Scientist: The target is a GNAT-family N-acetylglutamate synthase from Lishizhenia: MNLKNVLFFEAKHIGKPGMIREFHVKDTTPLLELFDANTPKYFHPEEKEDLKHYLENEVENYFVYTFENGLVAAGGINYKPEEHTAILSWDIVHPEFQGKGIGSELVKHRLHFIAQQRIYSRCIVRTSQLVYPFYLKHNFKLISKHPDFWAKGYDMYYMKLIFES

The starting nanobody, numbered sequentially like the target, is: QVQLQESGGGLVQAGGSLRLSCAASGSVSRIYDMGWYRQAPGKQRELVAHSTRNGGTHYADSVKGRFTISRDNAKNTVYLQMNSLKPEDTAVYYCNAEKERRDFGKLPYWGQGTQVTVSS

The predicted pose of the binder on its target:
Amino acid sequence: MNLKNVLFFEAKHIGKPGMIREFHVKDTTPLLELFDANTPKYFHPEEKEDLKHYLENEVENYFVYTFENGLVAAGGINYKPEEHTAILSWDIVHPEFQGKGIGSELVKHRLHFIAQQRIYSRCIVRTSQLVYPFYLKHNFKLISKHPDFWAKGYDMYYMKLIFES
Amino acid sequence: QVQLQESGGGLVQAGGSLRLSCAASGSVSRIYDMGWYRQAPGKQRELVAHSTRNGGTHYADSVKGRFTISRDNAKNTVYLQMNSLKPEDTAVYYCNAEKERRDFGKLPYWGQGTQVTVSS
Repeated sequence: MNLKNVLFFEAKHIGKPGMIREFHVKDTTPLLELFDANTPKYFHPEEKEDLKHYLENEVENYFVYTFENGLVAAGGINYKPEEHTAILSWDIVHPEFQGKGIGSELVKHRLHFIAQQRIYSRCIVRTSQLVYPFYLKHNFKLISKHPDFWAKGYDMYYMKLIFES
Repeated sequence: QVQLQESGGGLVQAGGSLRLSCAASGSVSRIYDMGWYRQAPGKQRELVAHSTRNGGTHYADSVKGRFTISRDNAKNTVYLQMNSLKPEDTAVYYCNAEKERRDFGKLPYWGQGTQVTVSS
């Protein structure tokens, strides 16, 4: 049993838990800094403009995780209702806060949020060769791998979760 | 930043041909989809033809068999060969390019447009 599988239990032992809230436009600069902290390991630097455009124009539901007045993680949902499909969008966890269950809390929050809408039969994510094991733990299945899709050395792993009901 | 420059528009008689070109410059990595839209006076902008980097194509029904989209990935350039032109093809033709993002969204870029006028 690791820390992320007992987040609520371990949060009781570590002190105040973090808080998930909706994104606000004032979070844009802190989020771009969060992107920089994960770059170049997880993202190619050119993708910063993609994130900026997303935050300014394409947010549907985007959540931030705060801890001690700092923004330490984020992740959102975009929708294709005509395909009964939800998409996990722009999952980012600050390197100093990785491995602490924060990413899992954000995924669980969003999967619950999606399921309660009762519109979507599946959830998809396009992630990387470095991160896909995390989504496997959340019952996503790996469907396909696309080498160098984002840039040389940055593969895309297409993953899908089917909702039961 | 991606910049799109169209060329090749003009005035042509019905039954004639034109070839449009659109070159993408700037940060052109991950542009997988390029295409052409058009807007006639008093109408909404509509898709004409679309090309993926892997050679997939799609055409509006009104232009199938008359227009051919093609692409030079090394030059980041898309072409539209327009044959058997009709007065109904008169419009401003816009180049579109879409950059892939991790959220399945596309980051769209548009050219300034090039006029095509087909006289009877």

Colleague: All structures and binding effects here are computed predictions, and none is an experimental measurement.

Scientist: What does Tyr32Asn do, in the binder's CDR1 loop?

Colleague: It ranks better and becomes the parent sequence. The starting nanobody cannot be placed reliably on the target, and Asn32 makes no consistent contact, so the contacts leave the gain unexplained.

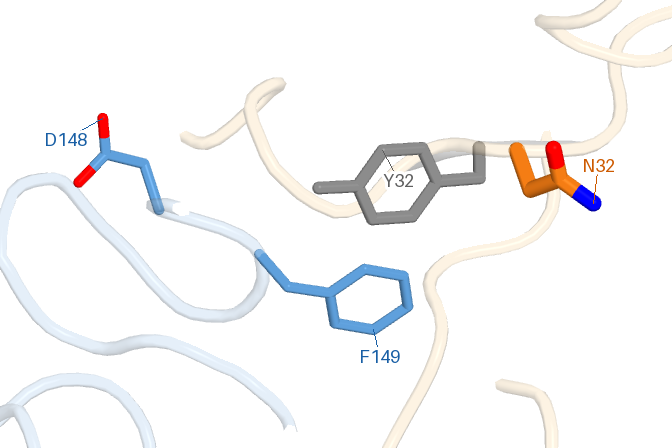
Tyr32Asn near target Asp148 and Phe149, with the old side chain gray, the new one orange and target residues blue. Here and below, any dashes link polar atoms that lie close in one sampled model; the text counts only contacts that most of the models share.

Scientist: What about Ser29Glu in CDR1, with Arg101Lys and Asp103Met in CDR3?

Colleague: That step ranks worse and is dropped. Position 29 moves its hydrogen bond from the target's Trp150 backbone to His44. Lys101 keeps the salt bridge to target Glu58 but loses Asp50 and His53, and Met103 gives up a hydrogen bond to target Trp90. The whole binder also shifts, so no single swap can be blamed.

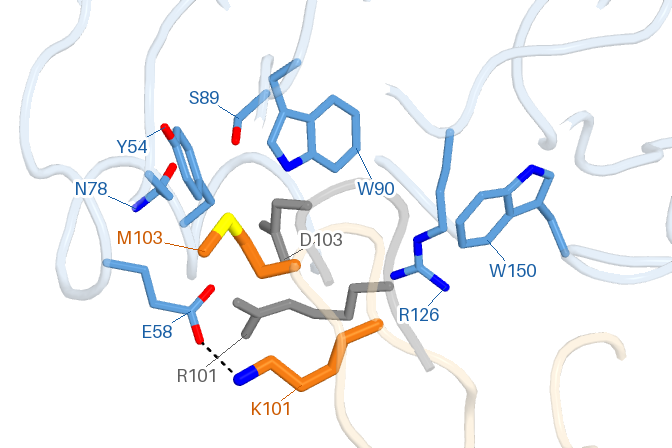
Asp103Met and Arg101Lys with target Tyr54, Glu58, Asn78 and Trp90.

Scientist: And Lys99Val, Arg102Met and Phe104Lys together in CDR3?

Colleague: They are predicted to impair binding severely. In the parent sequence, Lys99 only grazes the target, but Arg102 pairs with target Glu47 amid Phe43, Trp90 and Trp150, and Phe104 lies against a patch including Ile87 and Ile124. With all three replaced, no reliable placement remains.

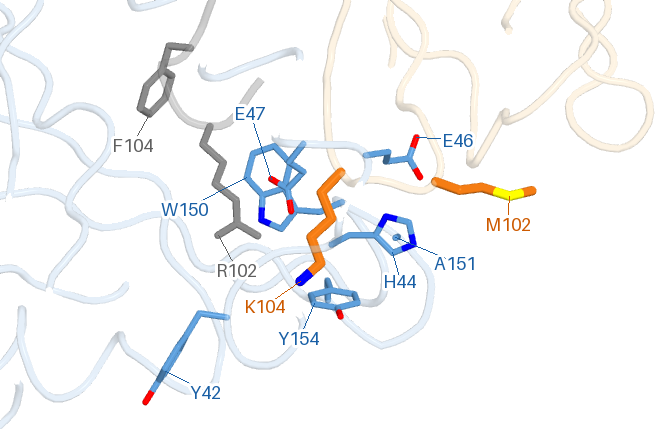
Arg102Met and Phe104Lys, overlaid on the parent sequence's pose, with target Tyr42, Glu47 and Trp150.

Scientist: How does Leu107Asp fare, further along CDR3?

Colleague: It ranks worse. Leucine rests against target His53, whereas aspartate loses that contact and sits near target Asp50, where the negative charges probably repel.

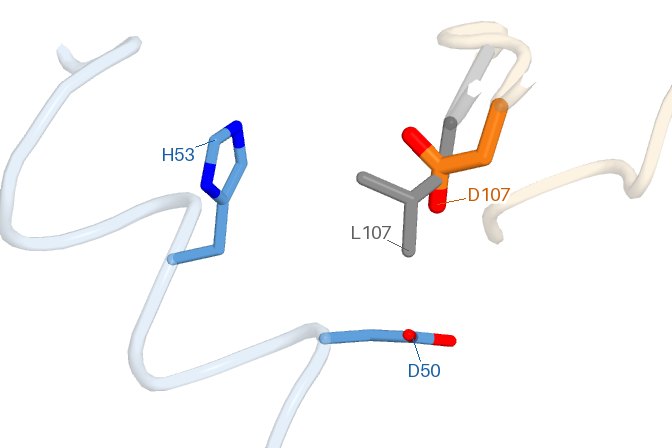
Leu107Asp beside target Asp50 and His53.

Scientist: What happens with Arg102Trp alone?

Colleague: It ranks far worse, and the binder has no dependable pose. Tryptophan might seem suited to aromatic neighbors, but it cannot reproduce arginine's salt bridge to target Glu47, and its rigid ring may not fit.

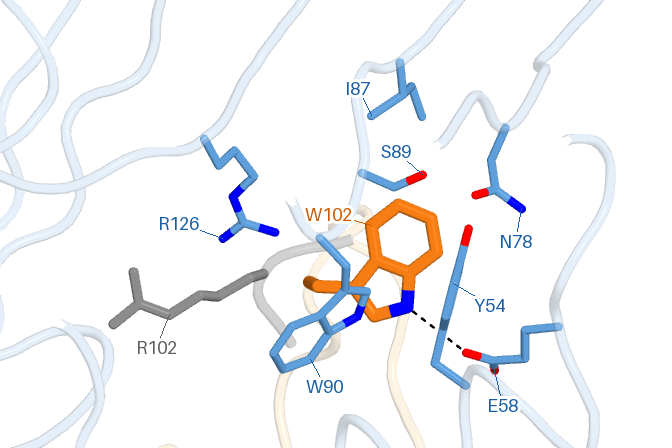
Arg102Trp with target Tyr54, Trp90 and Arg126.

Scientist: And Glu100Pro, also in CDR3?

Colleague: This swap is predicted to boost binding and is carried forward. Glutamate touches target Phe149 and forms a salt bridge with Arg126. Proline gives up the bridge but lies against both Phe149 and Trp150. Its nonpolar ring plausibly suits those aromatics and may stiffen the loop. Elsewhere, binder Asn54 gains a hydrogen bond to the target's Pro147 backbone.

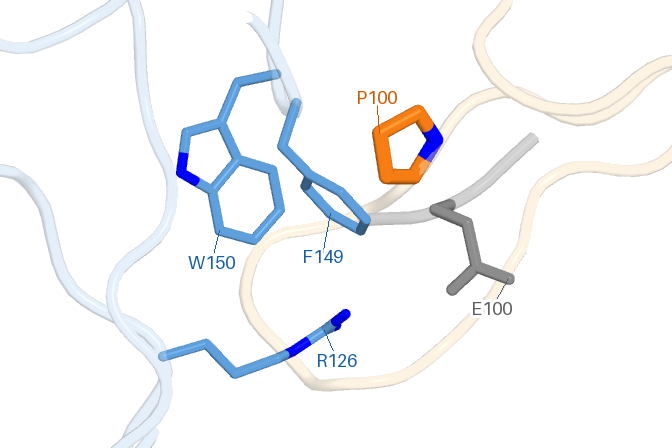
Glu100Pro with target Arg126, Phe149 and Trp150.

Scientist: What does Arg102Ile do?

Colleague: It is predicted to diminish binding sharply, leaving no trustworthy placement. Short, branched isoleucine offers neither the charge for target Glu47 nor the side-chain hydrogen bond to the Tyr42 backbone, which suggests hydrophobicity alone is insufficient here.

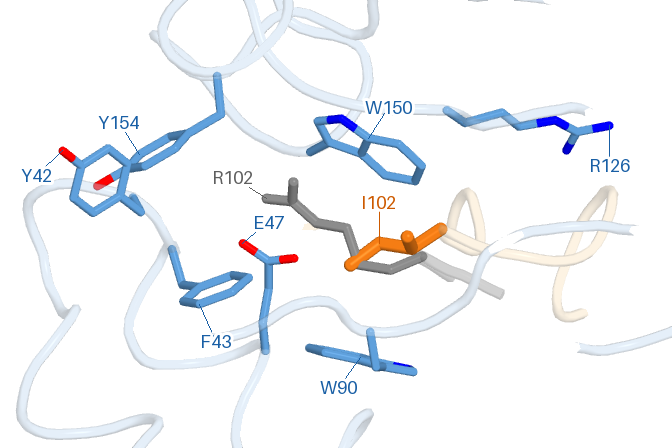
Arg102Ile with target Tyr42, Phe43, Glu47 and Trp90.

Scientist: How about Arg30Lys in CDR1?

Colleague: It ranks worse, so the parent sequence stands. Lysine keeps the salt bridge to target Asp50 and the contacts with Glu46 and Glu47, but loses His44 and Ala151. Arginine's broader tip may cover this surface more fully.

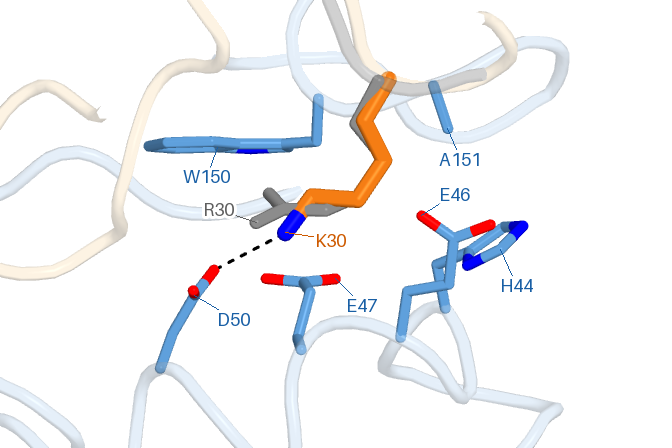
Arg30Lys with target His44, Glu46, Glu47, Asp50 and Ala151.

Scientist: And Asp103Pro in CDR3?

Colleague: That is predicted to improve binding, and it joins the parent sequence. Aspartate sits close to the target's similarly charged Glu58. Proline keeps the contact with target Tyr54, adds Asn78 and Ser89, and hydrogen-bonds through its backbone to Arg126. Relief of repulsion and a closer fit may both contribute.

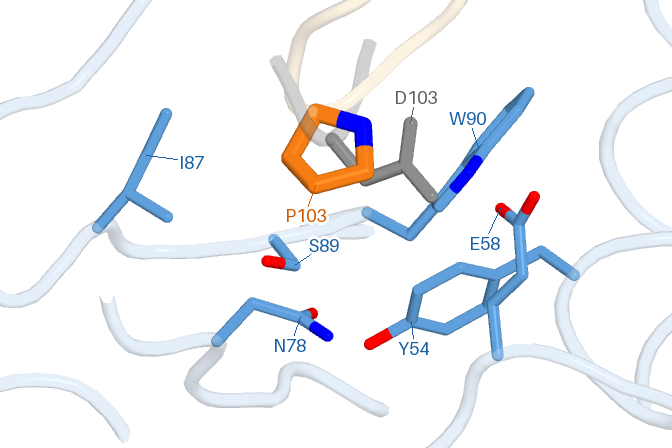
Asp103Pro with target Tyr54, Glu58, Asn78 and Ser89.

Scientist: What comes of Asn54Ser in CDR2?

Colleague: The ranking is essentially unchanged, and the swap is not kept. Asparagine's hydrogen bond to the target's Pro147 backbone gives way to a faint touch, so that bond seems dispensable.

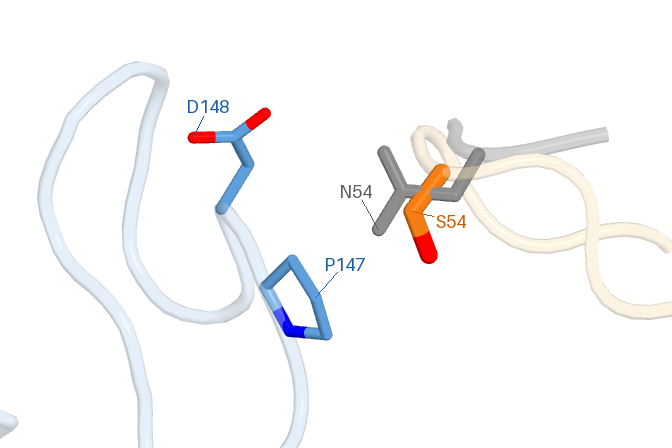
Asn54Ser beside target Pro147 and Asp148.

Scientist: What about Ser29Lys in CDR1?

Colleague: It ranks far worse. Serine now hydrogen-bonds to target His44 and Glu46, while lysine merely leans on Glu46. The binder's neighboring Arg30 also loses target His44 and Glu47. The longer side chain may disturb the loop despite its complementary charge.

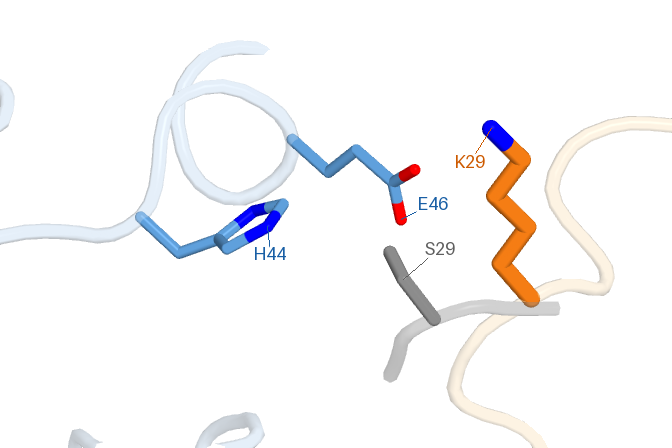
Ser29Lys beside target His44 and Glu46.

Scientist: And Asn54Val in CDR2, with Arg102Leu and Gly105Lys in CDR3?

Colleague: Together they are predicted to impair binding. Leu102 still meets target Trp90 and Trp150 but loses Phe43 and the Glu47 salt bridge. Val54 loses the hydrogen bond to target Pro147, and Lys105, like glycine, hardly reaches the target. The missing bridge fits the other results at 102, though this step does not isolate it.

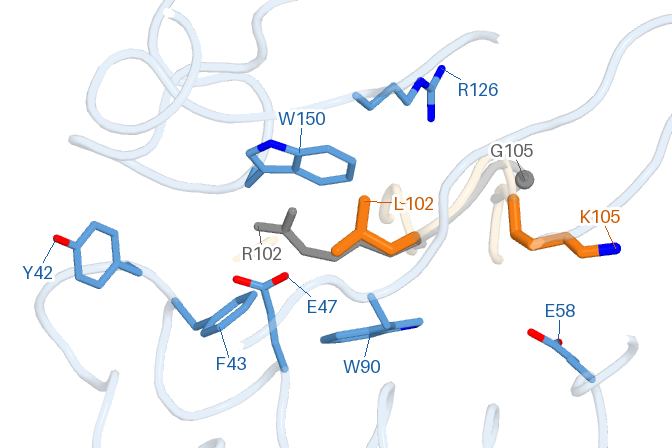
Arg102Leu and Gly105Lys with target Glu47, Glu58, Trp90 and Trp150.

Scientist: How do Arg30Lys, Asn54Ser and Phe104Asn fare together, one in each loop?

Colleague: The combination ranks better, and all three are carried forward. Phe104 touches target Lys80 and Ile87, while Asn104 keeps Ile87 and adds a hydrogen bond to Arg126. Lys30 retains the bridge to target Asp50, and Ser54 rests against target Pro147. Since the first two swaps bring no gain separately, Asn104 is a plausible contributor. However, it is never tried alone, and the lone Arg30Lys result comes from an earlier parent sequence.

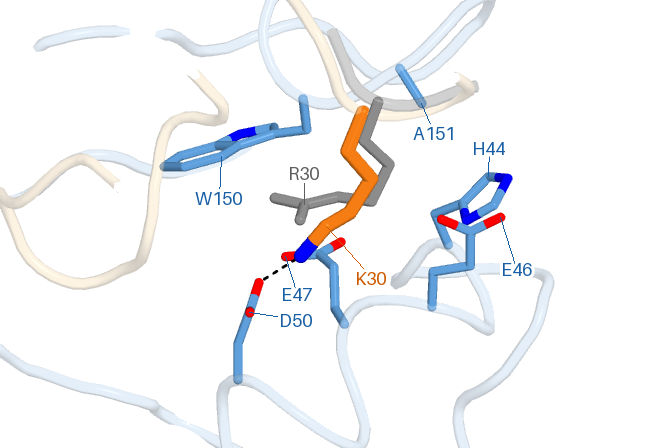
Arg30Lys with target Glu46, Glu47, Asp50 and Trp150.

Scientist: What does Asn104Trp do?

Colleague: It ranks about level, so asparagine stays. Tryptophan loses the hydrogen bond to target Arg126 but spreads across Asn78, Tyr79, Lys80, Ile87 and Ile124. The wider contact may simply offset the lost bond.

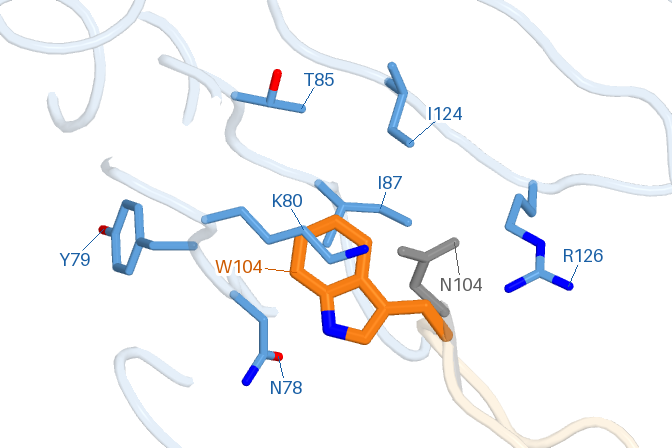
Asn104Trp with target Asn78, Lys80, Ile87, Ile124 and Arg126.

Scientist: And Pro100Arg?

Colleague: That swap is predicted to diminish binding greatly. Arginine keeps target Phe149 but loses Trp150, while binder Arg53 and Pro103 also shed contacts. Proline may be holding the loop in a shape that supports the wider interface.

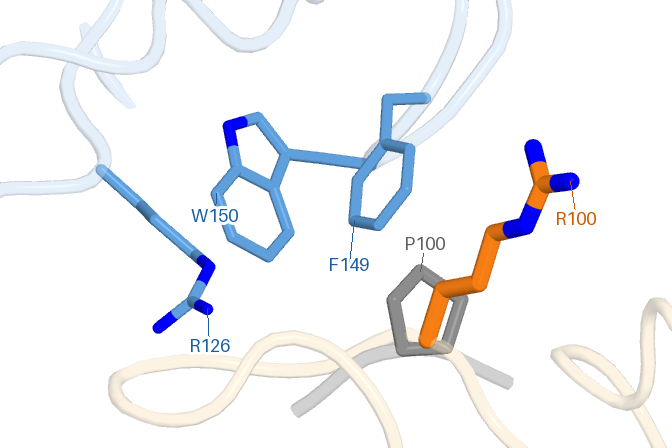
Pro100Arg with target Arg126, Phe149 and Trp150.

Scientist: Which design ranks best overall?

Colleague: The one carrying Arg30Lys, Tyr32Asn, Asn54Ser, Glu100Pro, Asp103Pro and Phe104Asn. It ranks far better than the start, and its interface is predicted with confidence: QVQLQESGGGLVQAGGSLRLSCAASGSVSKINDMGWYRQAPGKQRELVAHSTRSGGTHYADSVKGRFTISRDNAKNTVYLQMNSLKPEDTAVYYCNAEKPRRPNGKLPYWGQGTQVTVSS

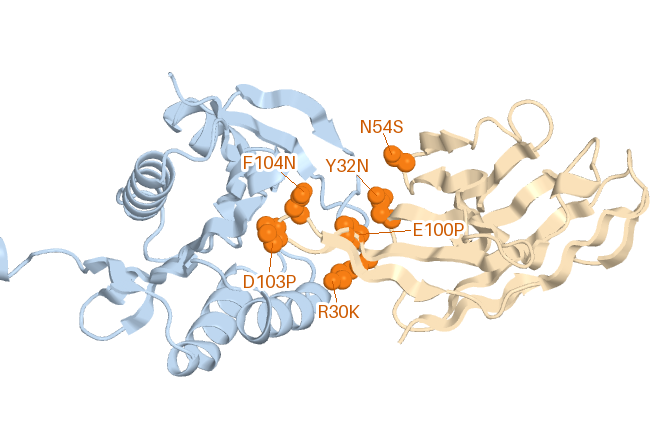
The final complex, with the target pale blue, the binder pale orange and side chains that differ from the start as orange spheres.

Scientist: So what does this target want from a binder?

Colleague: The predictions favor positive side chains facing its acidic helical residues: binder Lys30 or Arg30 at Asp50, Arg101 at Glu58, and Arg102 at Glu47. Arg102 appears especially important, combining charge with contact against aromatic rings, and every variant replacing it ranks worse.

They also favor prolines on either side of that arginine pair, with Pro100 against target Phe149 and Trp150, and Pro103 against target Tyr54 and the nearby strands. Binder position 104 accepts either hydrogen-bonding asparagine or bulky tryptophan. Asn32, Arg53 and a small polar residue at 54 line the target loop from Pro147 to Ala151.

The things to avoid, by these predictions, are acidic residues near target Asp50 or Glu58, hydrophobic replacements for binder Arg102, and long side chains in place of Ser29. Positive charge seems to help only where it fits, since lysine at 29 and arginine at 100 both rank far worse.